# Designing a nanobody against a Pseudomonas DUF1652 protein

The starting design is a 120-residue nanobody whose three binding loops, CDR1 to CDR3, rest against a helical stretch and a neighbouring strand of the target, a DUF1652 domain-containing protein from an unclassified Pseudomonas. Every structure and outcome here comes from prediction, and none has been measured.

Target sequence: MFLSALELRNIVESSFLPKRCQCTLSPDLSMTVKVYSDRETDHLDLMVTGINAKHLNGCREINDLIAGLRSEMQHREANRPLHPDRKAL

Starting nanobody: QVQLQESGGGLVQPGGSLRLSCTASESDVVILVAGWYRQISGKERELVARIDVVDDRTDYSDSVKGRFTITRDNTKNTVYLQMNSLKRGDTAVYYCNARLLTPSGVEDIWGQGTQVTVSS

This is the structural model for those sequences.
């Protein structure tokens, strides 16, 4: 199955509802996914850049990507530090 | 199958410096979190330094703060550990660990380890 860039973006963005998600695709088929917090205005729950979209040609590949992104978002939620600026770098 | 390739270990005198490198073997993966752990002989593996490349946070064990610096080269899928002012107590096997987004999902991968020996 062949998907347009618009169709791919819509699938990815809708996969995170009700959270706001922005998916962008560059001309070289590098994809960026941002999932915004529903708790803090303009704070990101997830931001992943450099996803290779060249091989996202079917439902299985897209579903695997979405599952991986959800898994990472859930992992980050479970491991969120309680003291985000306790130690300065 | 993705692997982590470590380099840069070796023998150095106290007060010396080493730079460790850790590179993902595949080009179409994304590093989400990477870090260095060490195992001092007779002890459990412990965190040395970690970088979250999604939001640029770094975390260091107290024993290495101010001496070690973790950095990333976005263009090479490579993470570095600059180790300055080395002490005999830094002698250990150093392991790279990374949490990677691959085409088939998220994987947590360990390197095979590189020996760092601080001795005169």
């Amino acid at each position: 199955m062949f998907l347009s860039a618009l169709e791919l973006r819509n699938i990815v963005e809708s996969s995170f509802l009700p959270k706001r998600c922005q998916c962008t695709l560059s001309p070289d088929l590098s994809m960026t996914v941002k999932v915004y917090s529903d708790r803090e205005t303009d704070h990101l729950d997830l931001m992943v850049t450099g996803i290779n979209a060249k091989h996202l040609n079917g439902c299985r590949e897209i579903n695997d990507l979405i599952a991986g992104l959800r898994s990472e978002m859930q992992h980050r939620e479970a491991n969120r530090p309680l003291h985000p600026d306790r130690k300065a770098l | 199958q993705v692997q982590l390739q470590e380099s840069g270990g070796g023998l150095v005198q106290p007060g010396g410096s080493l730079r460790l490198s850790c590179t993902a073997s595949e080009s179409d993966v994304v590093i989400l979190v990477a870090g260095w752990y060490r195992q001092i002989s007779g002890k459990e593996r412990e965190l040395v330094a970690r970088i979250d490349v999604v939001d640029d946070r770094t975390d260091y064990s107290d024993s290495v703060k101010g001496r070690f610096t973790i950095t990333r080269d976005n263009t090479k899928n490579t993470v570095y550990l600059q180790m300055n002012s080395l002490k005999r107590g830094d002698t250990a096997v150093y392991y790279c660990n990374a949490r990677l987004l691959t085409p088939s999902g998220v994987e947590d991968i360990w390197g095979q380890g590189t020996q760092v020996t601080v001795s005169s």

Residues are numbered sequentially along each chain, without an antibody numbering scheme. In CDR1, Val30 lies against target Val48 and Ile51, and Leu32 against target Val48 and Glu72. In CDR2, Asp52 forms a salt bridge with target Arg76. In CDR3, Arg99 pairs with target Glu72 and leans on His75, Leu101 covers target Ile51 and Gly68, and Val106 also meets that glycine.

Each step makes substitutions in the template, the best nanobody so far, and is compared with it.

## The margins of CDR3 and CDR2

Step 1. Gly105, in CDR3, has no lasting contact with the target. What does G105S do?

Result: The substitution is predicted to be helpful and enters the template. Ser105 makes no lasting contact either, so contacts do not explain the gain. Serine may restrain the loop more than flexible glycine does.

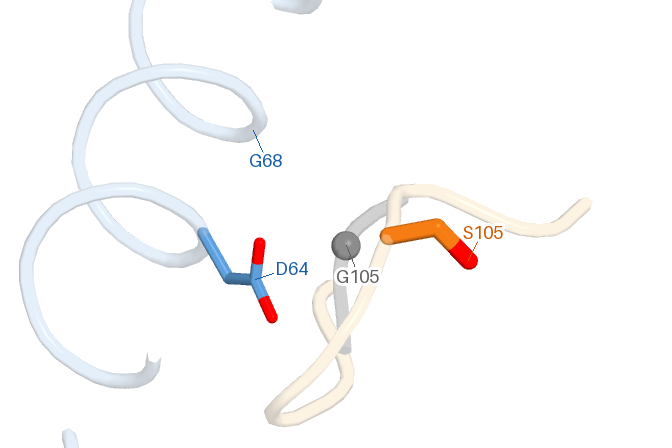
G105S near target Asp64 and Gly68, with the old side chain in gray, the new one in orange and target residues in blue. Throughout, dashed lines are the polar contacts of just the one model drawn; the discussion ignores those that don't recur across predictions.

Step 2. In CDR2, Val54 rests on target Met47 and Arg76, while Arg57 has no steady partner. How does V54Q/R57K fare?

Result: The predicted effect is positive, and both substitutions are kept. Gln54 retains valine's contacts, reaches target Leu46, and hydrogen-bonds to Arg76 and the Met47 backbone. Lys57 remains unengaged. An amide plausibly suits the strand's exposed polar groups, though the two substitutions are not tested separately.

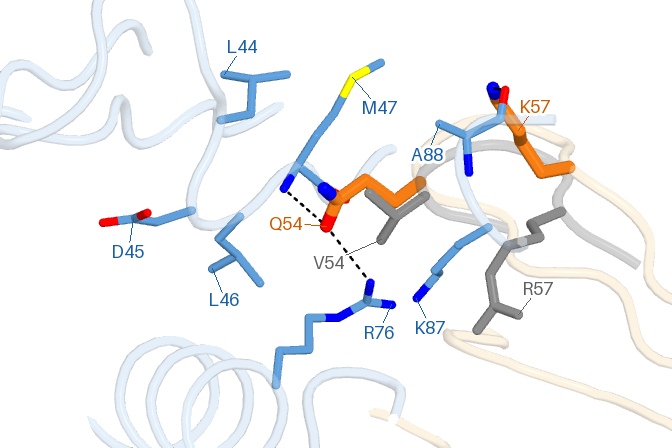
V54Q/R57K with target residues including Leu46, Met47 and Arg76.

## Contacts along the target helix

Step 3. In CDR3, Arg99 pairs with target Glu72 and lies against His75, while Pro103 grazes target Asp64 and Leu65. What happens with R99Y/P103Y?

Result: The pair is predicted to be very harmful, and the nanobody can no longer be placed reliably. Tyrosine cannot replace the salt bridge, and losing proline may loosen the loop. Either could be responsible.

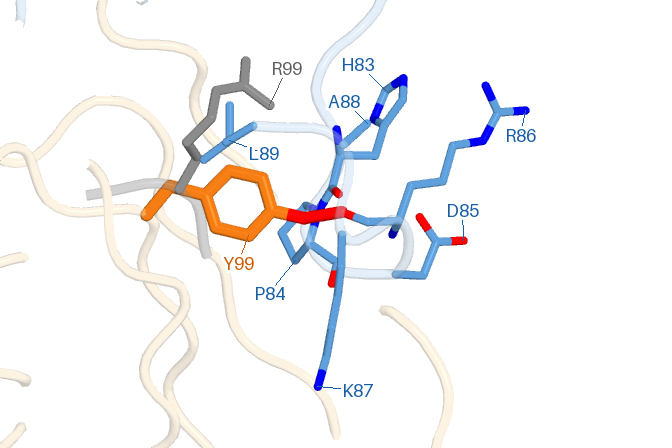
R99Y with the target's final residues, His83 to Leu89.

Step 4. In CDR1, Leu32 sits against target Val48 and Glu72, and Val33 just brushes target Arg76. What follows from L32K/V33P?

Result: The predicted effect is strongly negative, with no dependable binding arrangement. Lysine might pair with Glu72, but it also brings charge beside the nonpolar Val48, and proline may distort the backbone. Their shares of the loss are unknown.

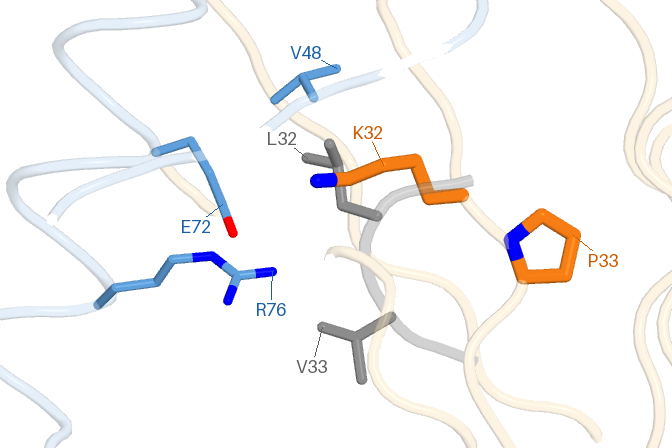
L32K/V33P laid onto the template's pose, with target Val48, Glu72 and Arg76.

Step 5. Arg99 meets target Glu72 and His75, and nearby Leu101 covers target Ile51 and Gly68. How does R99S/L101M compare?

Result: This step is predicted to be very harmful, leaving the complex uncertain. Methionine stays hydrophobic, whereas serine gives up both charge and reach. That makes position 99 the likelier cause, without proving it.

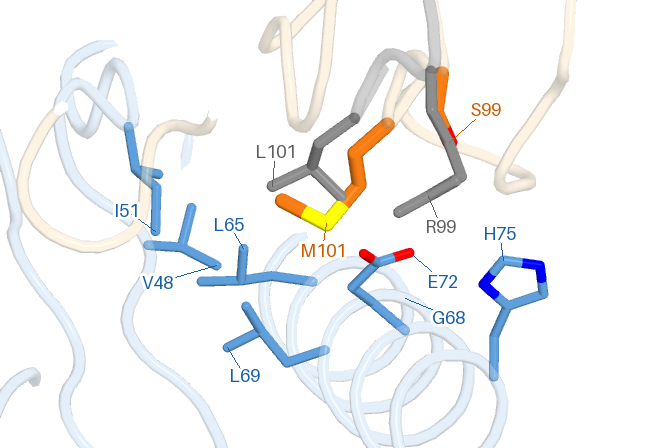
R99S/L101M with target residues including Ile51, Gly68, Glu72 and His75.

Step 6. Asp52, in CDR2, forms a salt bridge with target Arg76. What is the effect of D52Q?

Result: The predicted effect is sharply negative, and no trustworthy pose emerges. Here a single substitution accounts for the loss. Glutamine can hydrogen-bond but is longer and neutral, which suggests that Arg76 needs a compact, negatively charged partner at this spot.

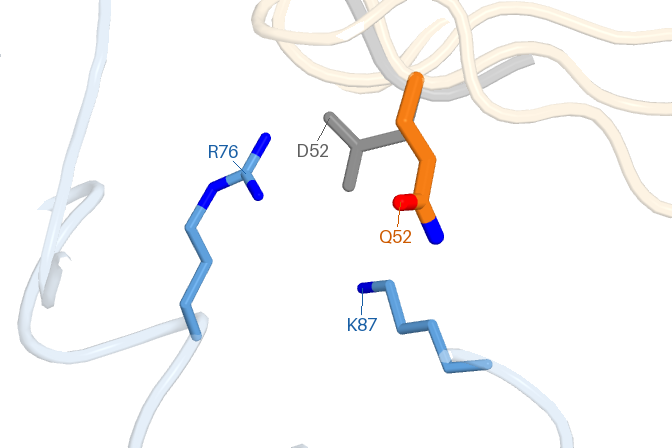
D52Q laid onto the template's pose, with target Arg76 and Lys87.

Step 7. Val106, in CDR3, rests on target Gly68. What does V106A do?

Result: It is predicted to be very harmful. Ala106 only skims target Glu72, and the nanobody shifts. Leu101 leaves target Ile51, and Asp28 in CDR1 loses a hydrogen bond to target Asn52. Glycine leaves an open patch on a helix, and valine's bulk probably fills it and steadies the wider interface.

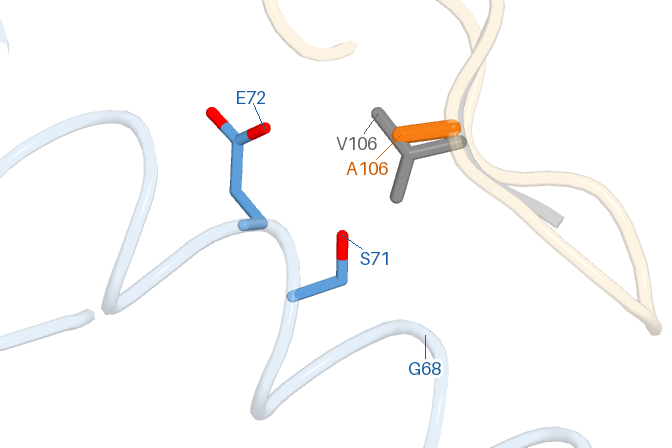
V106A with target Gly68, Ser71 and Glu72.

## Around target Arg76 and Glu72

Step 8. Asp55, in CDR2, makes no sustained contact with the target. What changes with D55E?

Result: The substitution is predicted to be helpful and is carried forward. Glu55 forms a salt bridge with target Arg76, although Gln54 loses its hydrogen bond to the target's Met47 backbone. The charge is unchanged, so the extra methylene probably supplies the reach that aspartate lacks.

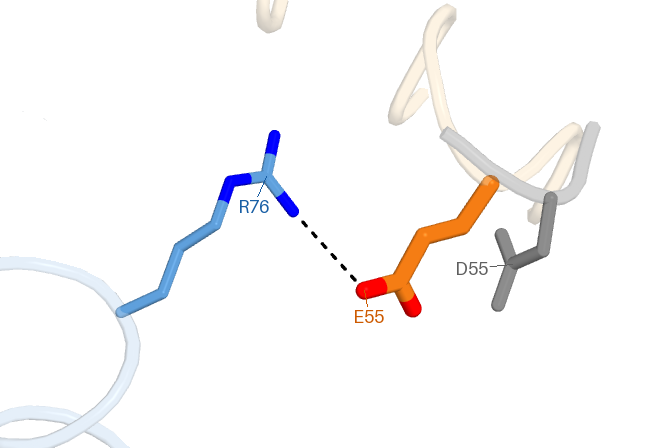
D55E with target Arg76.

Step 9. Arg99 now hydrogen-bonds to target His75 as well as lying against it and pairing with Glu72. Ser104, also in CDR3, lightly touches target Asp64. How does R99L/S104K fare?

Result: The predicted effect is strongly negative, and the nanobody finds no convincing position. Leucine offers neither charge nor hydrogen bonding, the likely problem, though a contribution from Lys104 cannot be excluded.

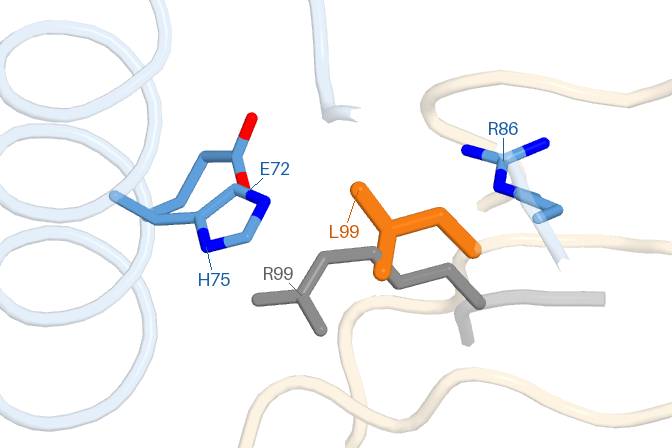
R99L with target Glu72, His75 and Arg86.

Step 10. Leu32 lies against target Val48 and Glu72, and Asp52 pairs with target Arg76. What comes of L32W/D52N?

Result: Together they are predicted to be very harmful, with no reliable pose. Asparagine keeps aspartate's size without its charge, so the loss fits a need for an acid at position 52. Tryptophan may also crowd the space that leucine occupies.

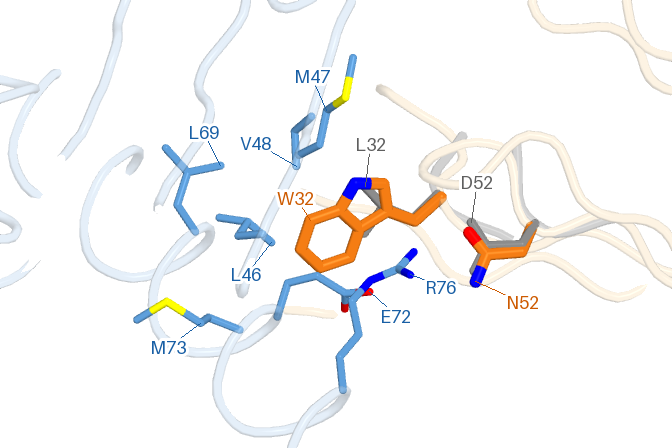
L32W/D52N laid onto the template's pose, with target residues including Val48, Glu72 and Arg76.

Step 11. In the current template, Gln54 touches target Val48 and hydrogen-bonds to both the backbone and side chain of Thr49. What does Q54F do?

Result: The predicted effect is negative. Phe54 settles against target Leu44 and Met47, and the nanobody's Arg99 ends up near the like-charged target Arg76. The ring's packing apparently does not make up for the amide's hydrogen bonds.

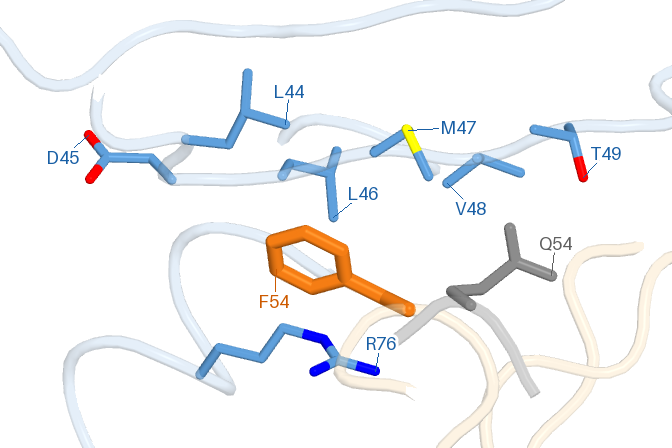
Q54F with target Leu44 to Thr49 and Arg76.

Step 12. Glu55 forms a salt bridge with target Arg76. How does E55S compare?

Result: It is predicted to be harmful. Ser55 has no steady contact with the target. Aspartate has the charge without the length, and serine has neither, so this position appears to need both.

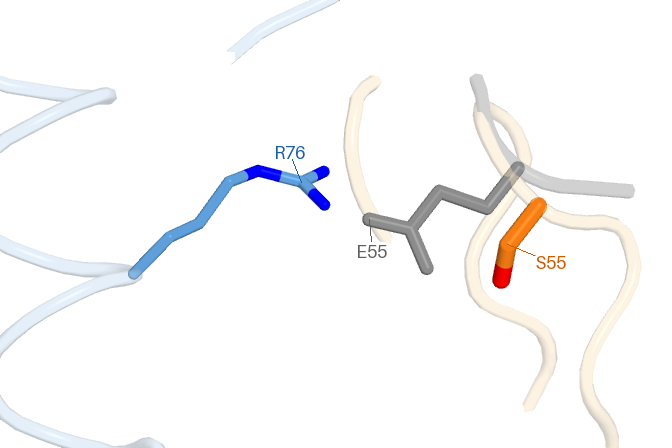
E55S with target Arg76.

Step 13. Asp52 pairs with target Arg76, while Arg99 engages target Glu72 and His75. What happens with D52S/R99D?

Result: The predicted effect is heavily negative, and the binding arrangement becomes uncertain. Serine removes a partner for Arg76, and aspartate would put negative charge near the acidic Glu72. Either or both could explain the loss.

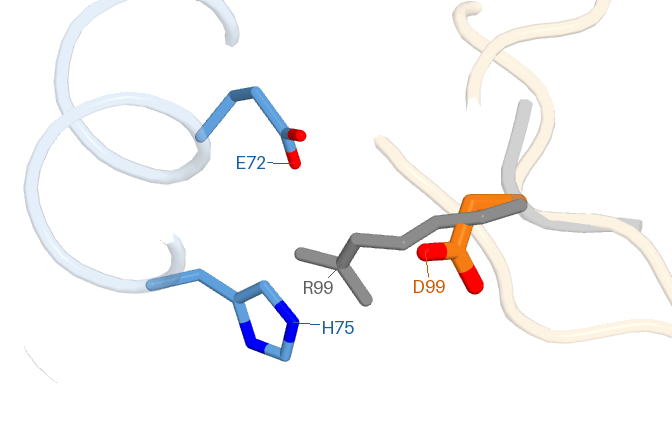
R99D laid onto the template's pose, with target Glu72 and His75.

## The strand and the start of the helix

Step 14. Val53, in CDR2, has no steady target contact, and Ser104 grazes target Asp64. What is the effect of V53P/S104R?

Result: The pair is predicted to be helpful and joins the template. Pro53 only brushes target Met47, and Arg104 still just grazes Asp64. Elsewhere, the Leu32 backbone gains a hydrogen bond to target Arg76, and Gln54 recovers its bond to the Met47 backbone. Proline may set the shape of CDR2, and arginine may favor the acidic surroundings, but neither can be credited alone.

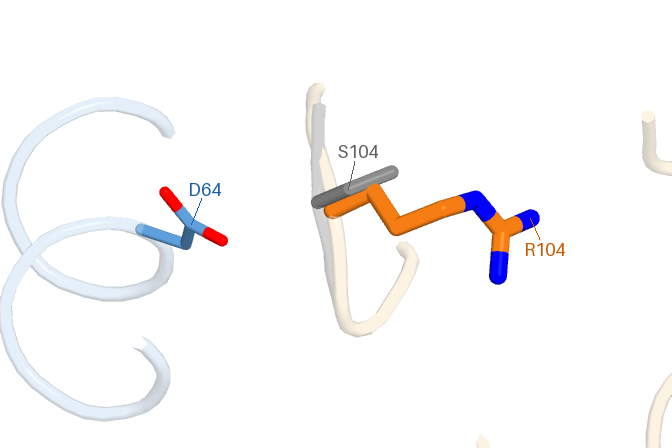
S104R with target Asp64.

Step 15. Asp52 pairs with target Arg76, and Leu101 covers target Ile51 and Gly68. How does D52W/L101F fare?

Result: It is predicted to be very harmful. Phe101 additionally reaches target Leu65 and Leu69, but Trp52 finds no steady partner and the pose shifts. Leu32 loses its backbone bond to target Arg76, Gln54 moves from target Leu46 and Met47 to Thr49, and Val30 meets target Gly50. The broader packing seems unable to offset the lost salt bridge, though phenylalanine's own effect is unknown.

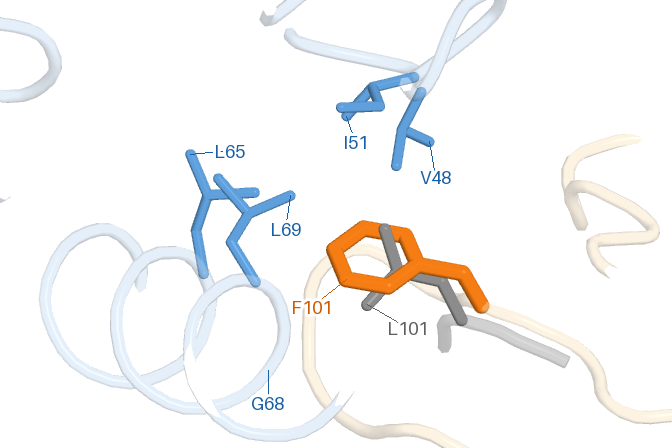
L101F with target Val48, Ile51, Leu65, Gly68 and Leu69.

Step 16. Pro53 lightly touches target Met47, and Pro103 lightly touches target Asp64. What follows from P53H/P103A?

Result: The predicted effect is strongly negative. His53 lies against target Thr49 and hydrogen-bonds to its backbone and side chain, while Ala103 still grazes Asp64. Gln54 gains a bond to the target's Leu44 backbone but leaves Arg76, and Leu32 loses its backbone bond to that arginine. Removing the prolines may reshape the loops, trading the hold on Arg76 for less useful contacts.

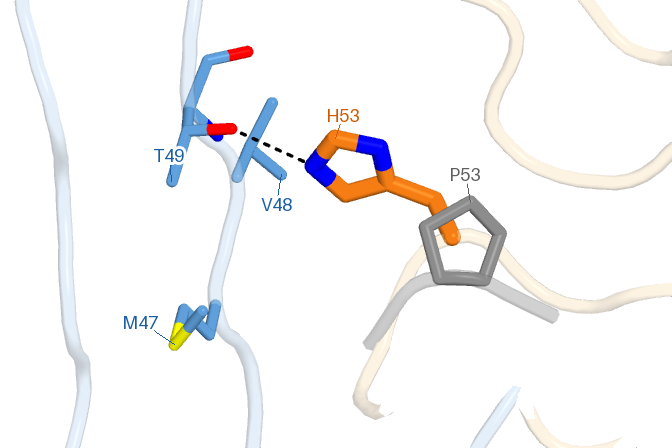
P53H with target Met47, Val48 and Thr49.

## What this target wants

The best design overall is the template from step 14, carrying V53P/V54Q/D55E/R57K/S104R/G105S. It is predicted to be a large improvement on the start, with a confidently modelled interface.

Final nanobody: QVQLQESGGGLVQPGGSLRLSCTASESDVVILVAGWYRQISGKERELVARIDPQEDKTDYSDSVKGRFTITRDNTKNTVYLQMNSLKRGDTAVYYCNARLLTPRSVEDIWGQGTQVTVSS

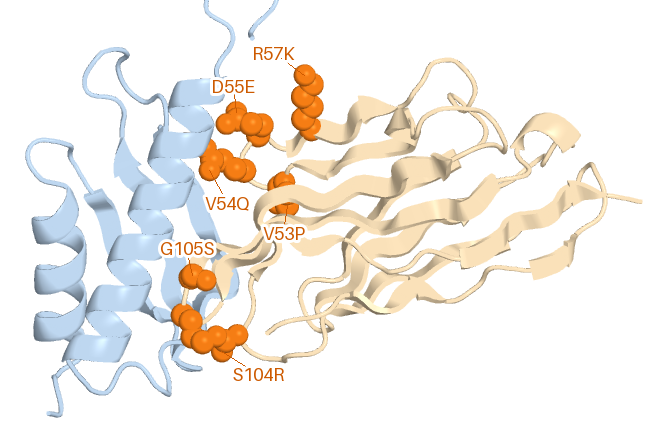
The final complex, with the target in pale blue, the nanobody in pale orange and side chains that differ from the start as orange spheres.

The predictions favor surrounding target Arg76 with acids and hydrogen-bond acceptors: a short acid at nanobody position 52, a longer one at 55, and the backbone of Leu32. At 54 they favor glutamine, which can bond to both that arginine and the target strand. They also favor keeping Arg99 opposite target Glu72 and His75, although it is only ever replaced alongside another substitution.

The favored design has medium-sized hydrophobic side chains at 30, 32, 101 and 106, covering target Val48, Ile51 and Gly68, with Asp28 bonding to target Asn52 at the edge. Pro53 and Pro103 may support these contacts by holding the loops in shape.

The predictions argue against neutral residues at 52 or 55, an aromatic ring at 54, a smaller side chain at 106, and new contacts gained at the cost of those with target Arg76.